Interviewer: Which surface does this antibody Fv cover on its target, a DUF6894 family protein from Bradyrhizobium?

The target: MTGTNEMLFYIQHPGEVPAEGTDLEGVDFDDVETVLLETADAALAIARDRLEPSTTNVSLEVRSDDGRVGQVTVSVLIERG

The starting design: VH: QVQLVQSGAEVKKPGSSVKVSCKASGGLLILSKFSWVRQAPGQGLEWMGWIDLFARTTNYAQKFQGRVIITADESSNTAYMELNSLKSEDTAVYYCAKEFYPLGRKGKGSHWPRTHIWGQGTMVTVSS VL: DIVLTQTPLSLPVSLGDQASISCRSSQSLLDLFGINRLHWYLQKPGQSPKLLIYKASYRFSGVPDRFSGSGSGTDFTLKISRVEAEDLGVYFCSQDLYKSPETFGAGTKLELK

Computed backbone of the complex, before any changes:
Amino acid sequence: MTGTNEMLFYIQHPGEVPAEGTDLEGVDFDDVETVLLETADAALAIARDRLEPSTTNVSLEVRSDDGRVGQVTVSVLIERG
Amino acid sequence: QVQLVQSGAEVKKPGSSVKVSCKASGGLLILSKFSWVRQAPGQGLEWMGWIDLFARTTNYAQKFQGRVIITADESSNTAYMELNSLKSEDTAVYYCAKEFYPLGRKGKGSHWPRTHIWGQGTMVTVSS
Amino acid sequence: DIVLTQTPLSLPVSLGDQASISCRSSQSLLDLFGINRLHWYLQKPGQSPKLLIYKASYRFSGVPDRFSGSGSGTDFTLKISRVEAEDLGVYFCSQDLYKSPETFGAGTKLELK
């Protein structure tokens, strides 16, 4: 169980680009699929803890040194009878 | 390893203000809340408020409304708590605490229930 | 605000004793998923609080299995099966039910007889 190469990723609010010189901590993952799934897991945990009676939305953008990788969105809609 | 490191102890005069910093490392800070909690000597814990870095909102305990300002500098992973119009009864240890949603390697770091970490505390003494 | 009432406020013990600490909430701490948003901390002299039990019954990483939490809704209990010297200190319950201010119990001091 050893990764041979890890890529550095950043998790941010959608559409936000850090100001030049920002000291952001990144996270290492083996590949894009893995970071997107782990980000989805984090988004699900956030949504669960932040449930609203009607609508809960959580969105996170994943970036690498090469630019935008993708975005995860969790939406919960509770409709009453 | 997630750590919260707070600024050093302060001695203040009544009527002045204090601003305590809390720098976080080893986790993704934009995913959670920073809470500020104080403890007067020999007393219990008193929640002051939080900043929700994901929603970018604040919520203050009614007792401190109008005197406390909680902010964050996301570029430096640092949260701040400023308490104004200090009185002797504000003498306390001030803690920051944070719920983290750590991301980790495949299958290893998504254990968010373990994420409520406290800083070391900052003693603020208010005296004439 | 949600009031947490701890009993007892002081609990004298001998090493090796069982100990039991109660926390009662003024309203249910069950969230929308049926998860109890009640947590237990130990604070030793001169230290920040350390998490022991979260969500009523789950031990935090590294916490010995002599600690257990139980209860639901409004009534919660922390138990220590065999008290050791490193367990002495003040125990707090707390709640972080979403949309409510976080609150804490007054604390229970576990101390030697």
């Amino acid at each position: 169980m050893t990764g041979t190469n890890e890529m550095l990723f950043y998790i941010q609010h959608p559409g936000e680009v850090p100001a030049e010189g920002t000291d952001l901590e990144g996270v290492d993952f083996d590949d894009v699929e893995t970071v997107l799934l782990e980000t989805a897991d984090a988004a699900l945990a956030i949504a669960r803890d932040r449930l609203e009676p009607s609508t809960t939305n959580v969105s996170l953008e994943v970036r690498s040194d090469d630019g935008r990788v993708g975005q995860v969105t969790v939406s919960v809609l509770i409709e009453r009878g | 390893q997630v750590q919260l490191v707070q600024s050093g102890a302060e001695v203040k005069k009544p009527g002045s203000s204090v601003k305590v910093s809390c720098k976080a490392s080893g986790g993704l800070l934009i995913l959670s809340k920073f809470s500020w909690v104080r403890q007067a000597p020999g007393q219990g814990l008193e929640w002051m408020g939080w900043i929700d870095l994901f929603a970018r909102t604040t919520n203050y305990a009614q007792k401190f409304q109008g005197r406390v300002i909680i902010t964050a500098d996301e570029s430096s992973n640092t949260a701040y708590m400023e308490l104004n119009s200090l009185k002797s009864e504000d003498t306390a240890v001030y803690y920051c605490a944070k719920e983290f949603y750590p991301l980790g390697r495949k299958g290893k770091g998504s254990h968010w229930p373990r994420t409520h970490i406290w800083g070391q505390g900052t003693m603020v003494t208010v005296s004439s | 605000d949600i009031v947490l009432t701890q009993t007892p406020l002081s609990l004298p013990v001998s090493l090796g004793d069982q100990a039991s600490i109660s926390c009662r909430s003024s309203q249910s701490l069950l969230d929308l998923f049926g998860i109890n948003r009640l947590h237990w901390y130990l604070q030793k002299p001169g230290q920040s609080p350390k998490l022991l039990i979260y969500k009523a019954s789950y031990r935090f990483s590294g916490v010995p299995d002599r600690f257990s939490g139980s209860g639901s809704g409004t009534d919660f209990t922390l138990k220590i099966s065999r008290v050791e010297a490193e367990d002495l200190g003040v125990y707090f319950c707390s709640q972080d039910l979403y949309k409510s201010p976080e609150t804490f119990g007054a604390g229970t001091k576990l101390e030697l007889k």

Designer: It covers a hydrophobic patch where strands meet a helix, bordered by many charged side chains, mostly acidic. All structures and effects here are predictions, untested by experiment. Numbering runs sequentially along each chain. Binder residues are marked VH or VL, and unmarked ones are the target's.

Interviewer: Does VH G104R bind less or more avidly than the parent, our best design so far?

Designer: About equally, by prediction. This CDR-H3 glycine only grazes target F29 and E38. Arginine adds a backbone hydrogen bond to E38 and a salt bridge to D41, perhaps offset by the cost of stripping water from the charges. The parent stays.

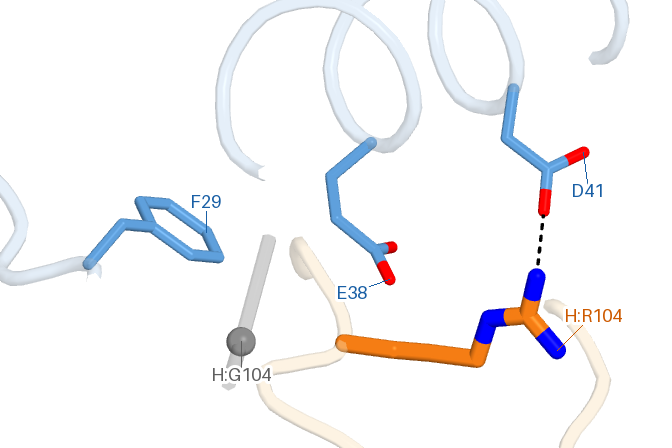
VH G104R beside target F29, E38 and D41, with the old side chain gray, the new one orange and target residues blue. In every panel, a dashed line is a polar contact in that particular model; only those that persist from model to model count as bonds in the text.

Interviewer: What verdict would you give VH L53F/L103W?

Designer: Neutral; predicted binding is flat. In CDR-H3, tryptophan keeps leucine's contacts with target I11, F29 and E38 and reaches V27, T39 and A42. However, the CDR-H2 phenylalanine loses a backbone hydrogen bond to H13, and VH Y101 leaves I46. Gains and losses may cancel, and neither replacement is kept.

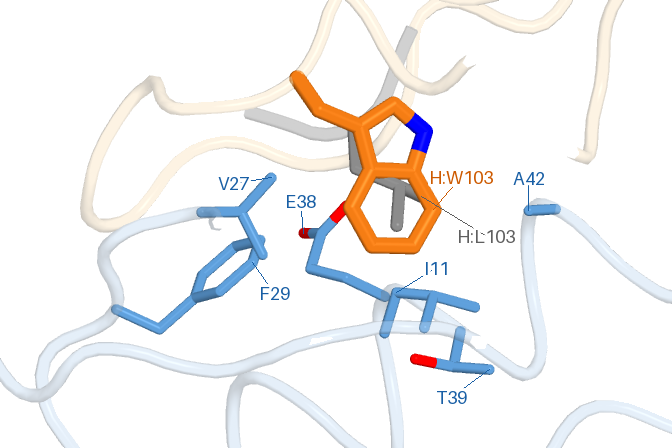
VH L103W among target I11, V27, F29, E38, T39 and A42.

Interviewer: Is VH R56N/G104Y likely to harm binding?

Designer: Yes, it is predicted to, so we discard it. The CDR-H2 arginine lies against target H13 and pairs with E16, a salt bridge asparagine cannot make. Tyrosine might also fit poorly where glycine sits. The variant cannot be placed reliably, so both explanations are conjecture.

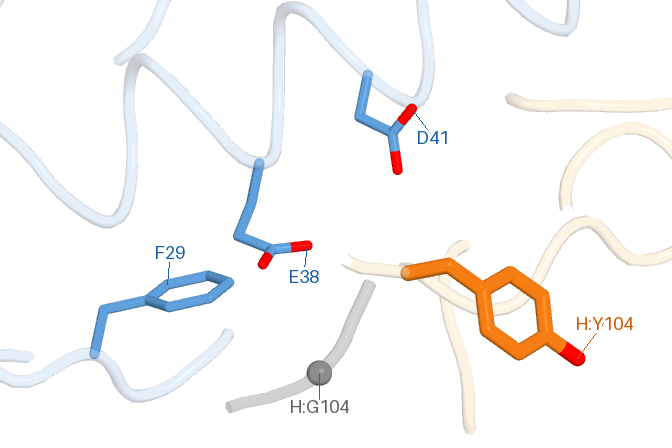
VH G104Y laid onto the parent's pose, with target F29, E38 and D41.

Interviewer: Should we consider VH I30L/VL Y98K a downgrade?

Designer: No, a lateral move in the model, and the parent stands. The CDR-H1 leucine keeps isoleucine's contact with target Q12 and adds I11. In CDR-L3, tyrosine rests against R50, whereas lysine, positive like that arginine, merely brushes it and its neighbours.

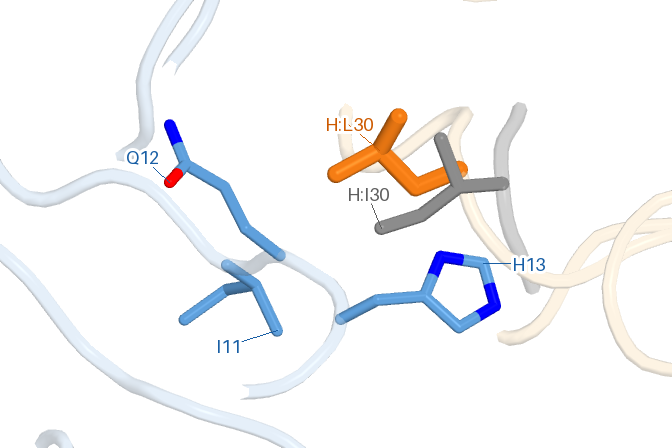
VH I30L with target I11, Q12 and H13.

Interviewer: Would VH W112F help or hurt?

Designer: Neither, by prediction, so tryptophan stays. The smaller CDR-H3 ring loses touch with target A45, and VH L28 leaves V27, suggesting that both contacts are dispensable.

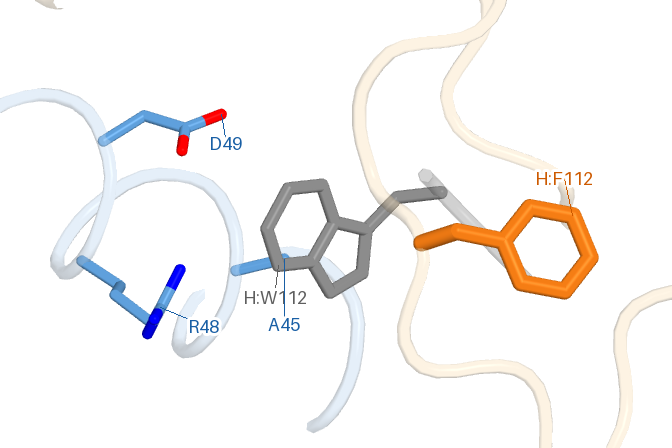
VH W112F near target A45, R48 and D49.

Interviewer: Does VL L32M bind less or more avidly?

Designer: About equally, as computed. The flexible methionine in CDR-L1 settles against target L51, which leucine hardly reaches, but VH L103 loses target F29. We keep leucine.

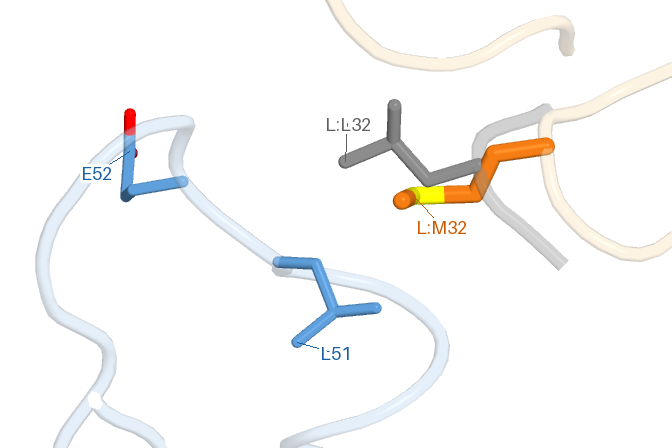
VL L32M beside target L51 and E52.

Interviewer: Your verdict on VH E99L?

Designer: Neutral; modelled binding is level, and glutamate remains. Neither side chain at this CDR-H3 position holds a target contact, and a new one between VL Y98 and target D49 brings no evident benefit.

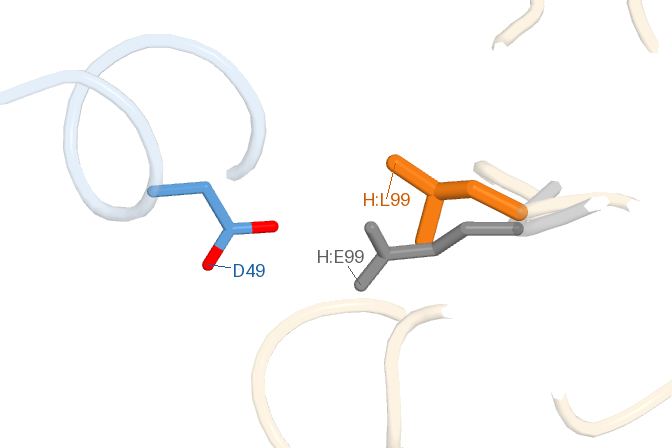
VH E99L with target D49.

Interviewer: Is VH L29F likely to be harmful?

Designer: No, it is predicted to be beneficial, and it becomes the parent. Neither leucine nor phenylalanine engages the target from this CDR-H1 position. Yet in the framework, VH K23 gains a salt bridge to target D23, and VH N77 a hydrogen bond to that residue's backbone. The larger ring may act indirectly, by reshaping the loop and its surroundings.

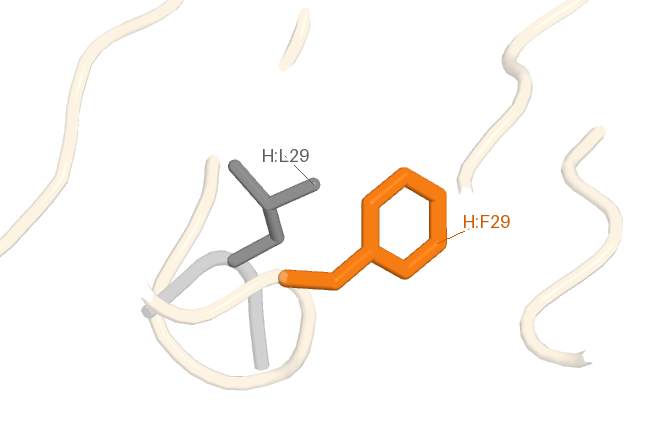
VH L29F, with no target residue close enough to draw.

Interviewer: Is VH G104P a downgrade from that parent?

Designer: Yes, a predicted downgrade, so it is dropped. In this parent, glycine makes a backbone hydrogen bond to target E38, while proline only skims E38 and D41. Its ring restricts the backbone and may force an awkward shape on CDR-H3.

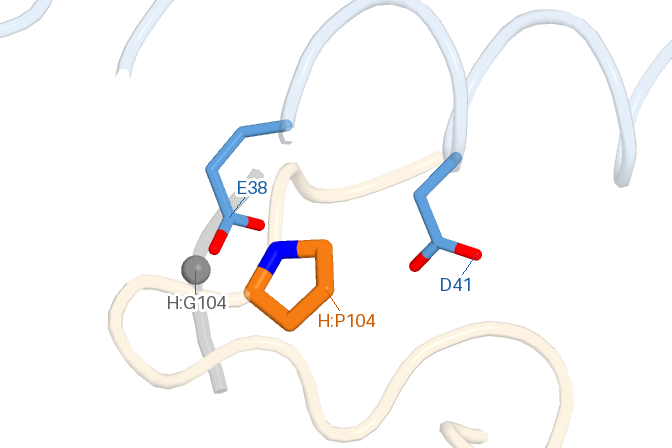
VH G104P beside target E38 and D41.

Interviewer: Would VH F54M/VL F33M help or hurt?

Designer: Neither, in the model, and the parent holds. The CDR-H2 methionine retains target I46 and L60 but gives up R50 and V58. The CDR-L1 methionine covers R48 and L51, as phenylalanine does. Neither site seems to require an aromatic ring.

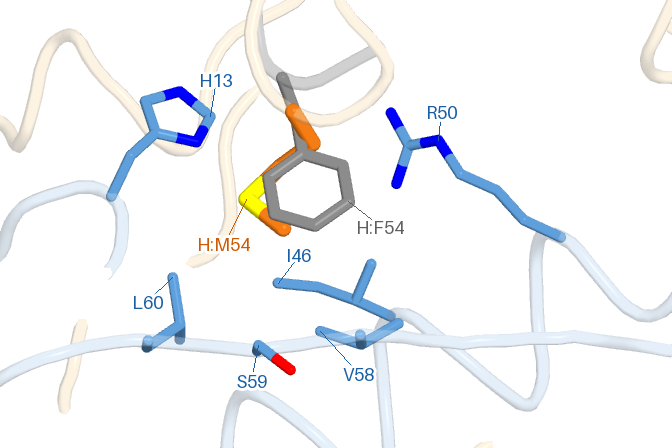
VH F54M with target H13, I46, R50, V58 and L60.

Interviewer: Does VH K108I/S110G bind less or more avidly?

Designer: Equally, as far as predicted, so neither is adopted. Both CDR-H3 residues lack a lasting target contact in the parent. Afterwards, isoleucine just grazes target D41 and glycine remains unengaged.

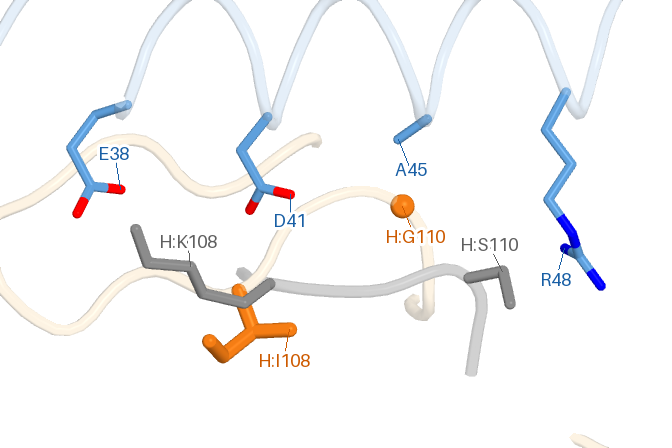
VH K108I/S110G near target E38, D41, A45 and R48.

Interviewer: What is the verdict on VH F54G?

Designer: Neutral; computed binding is flat, and the parent stays. Removing the ring sacrifices packing against target I46, R50, V58 and L60. VH W50 now meets R50 and VH I30 meets I11, but other contacts disappear, so the tolerance is not fully explained.

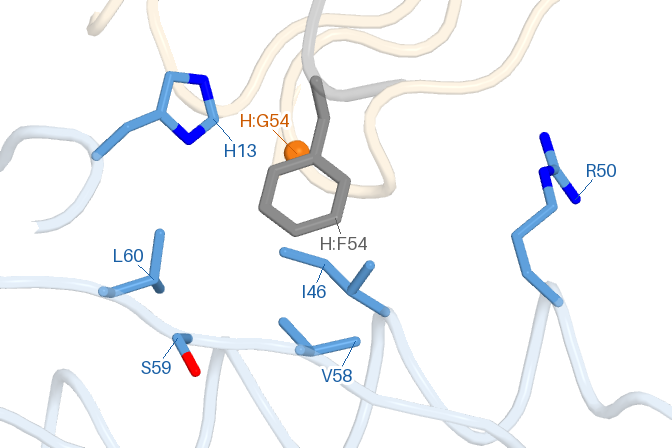
VH F54G with target H13, I46, R50, V58 and L60.

Interviewer: Is VH F54I/G104T likely to do harm?

Designer: No, the prediction is a benefit, and both enter the parent. Isoleucine keeps target I46 and R50 with a compact, branched side chain. Threonine lightly touches target F29 and E38, without glycine's hydrogen bond. Elsewhere, VH G27 and VH L53 gain backbone hydrogen bonds to E25 and H13 respectively, and VH L31 reaches I11, although VH R114 loses its salt bridge to D49. The Fv may sit better overall, but this round cannot credit either replacement alone.

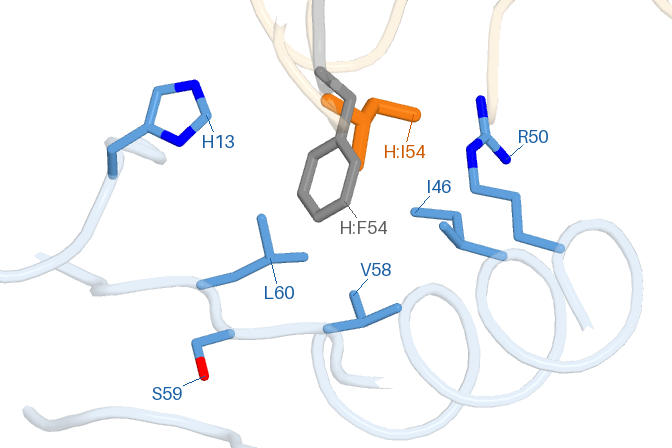
VH F54I with target H13, I46, R50, V58 and L60.

Interviewer: Should VH L31F/L53Y count as a downgrade?

Designer: Yes, a large predicted downgrade, and it is rejected. The CDR-H1 leucine nestles against target I11 and L60, whereas phenylalanine holds neither, and framework hydrogen bonds to D23 vanish too. Tyrosine preserves the backbone bond to H13. Since an earlier pair tolerates a ring at VH 53, I suspect poor fit at VH 31, though that replacement is not isolated.

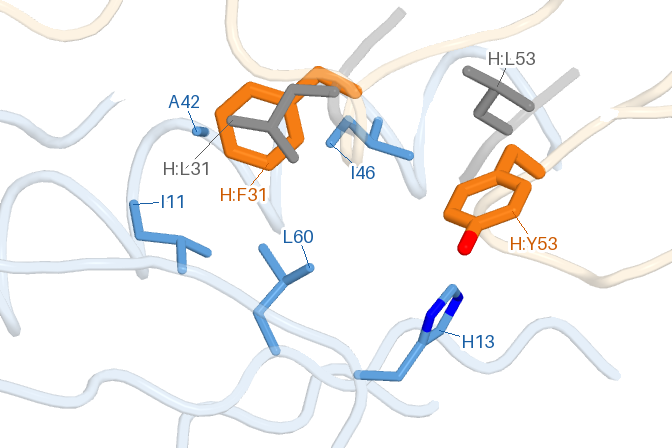
VH L31F/L53Y among target I11, H13, A42, I46 and L60.

Interviewer: Would VH K33R help or hurt?

Designer: Neither, by prediction, so lysine stays. It has no stable target contact from CDR-H1. Arginine brings its positive charge near target R50, and VH I54 loses that residue, apparently at little cost.

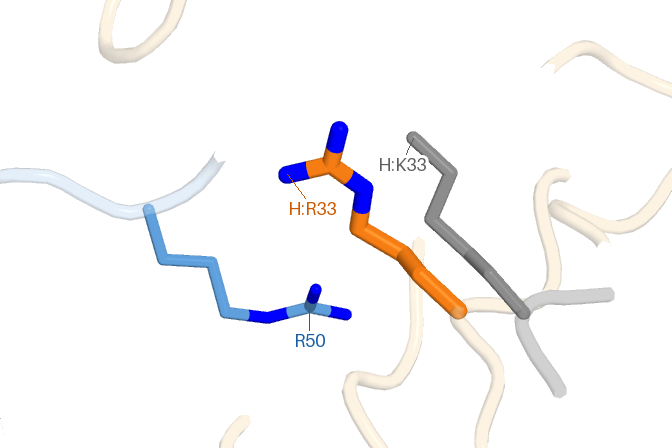
VH K33R beside target R50.

Interviewer: Does VH D52R/L103P bind less or more avidly?

Designer: Far less avidly, by prediction, and we keep the parent. The CDR-H2 aspartate pairs with target R50, which arginine should repel. The CDR-H3 leucine covers target I11, V27, F29 and E38, where proline would offer less reach and a constrained backbone. Either could be responsible, since no trustworthy bound structure emerges.

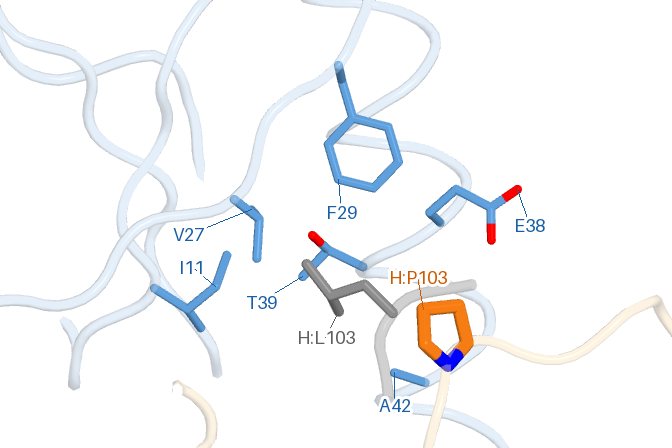
VH L103P laid onto the parent's pose, with target I11, V27, F29 and E38.

Interviewer: What verdict would you give VL F33L?

Designer: Favourable; predicted binding goes up, and it is carried forward. Leucine keeps phenylalanine's contacts with target R48 and L51, while neighbouring VL L32 now rests on L51, E52 and P53. The smaller side chain may let CDR-L1 lie closer to that target loop.

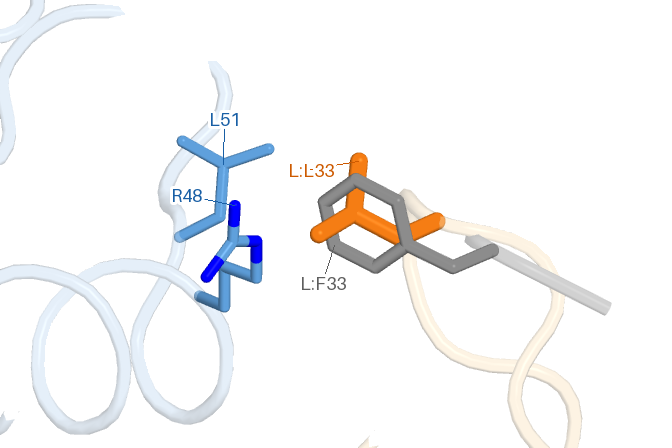
VL F33L beside target R48 and L51.

Interviewer: Which design is best overall?

Designer: The one combining VH L29F/F54I/G104T with VL F33L. It is predicted to be far better than the start, with moderate confidence in its interface.

Its sequence: VH: QVQLVQSGAEVKKPGSSVKVSCKASGGLFILSKFSWVRQAPGQGLEWMGWIDLIARTTNYAQKFQGRVIITADESSNTAYMELNSLKSEDTAVYYCAKEFYPLTRKGKGSHWPRTHIWGQGTMVTVSS VL: DIVLTQTPLSLPVSLGDQASISCRSSQSLLDLLGINRLHWYLQKPGQSPKLLIYKASYRFSGVPDRFSGSGSGTDFTLKISRVEAEDLGVYFCSQDLYKSPETFGAGTKLELK

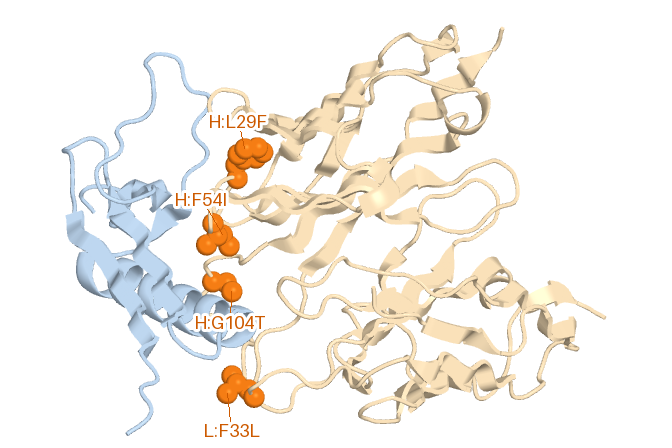
The final complex, target pale blue and binder pale orange, with side chains that differ from the start as orange spheres.

Interviewer: So what does this target want from a binder?

Designer: The predictions favour aliphatic side chains over its hydrophobic patch: VH L28 and VH L103 on target I11 and V27, VH L31 on I11 and L60, and VH I54 on I46, although that position is tolerant. VL L32 and VL L33 cover the region around target L51, and VH F29 seems to help indirectly.

Around the rim, the favoured design matches charges, pairing VH D52 with target R50, VH R56 with E16, VH K23 with D23 and VL K99 with E52. Extra contacts alone often bring no predicted gain. The models argue against proline at VH 104 and against VH R56N/G104Y, and most strongly against the added aromatic bulk of VH L31F/L53Y and the combined charge reversal and proline of VH D52R/L103P.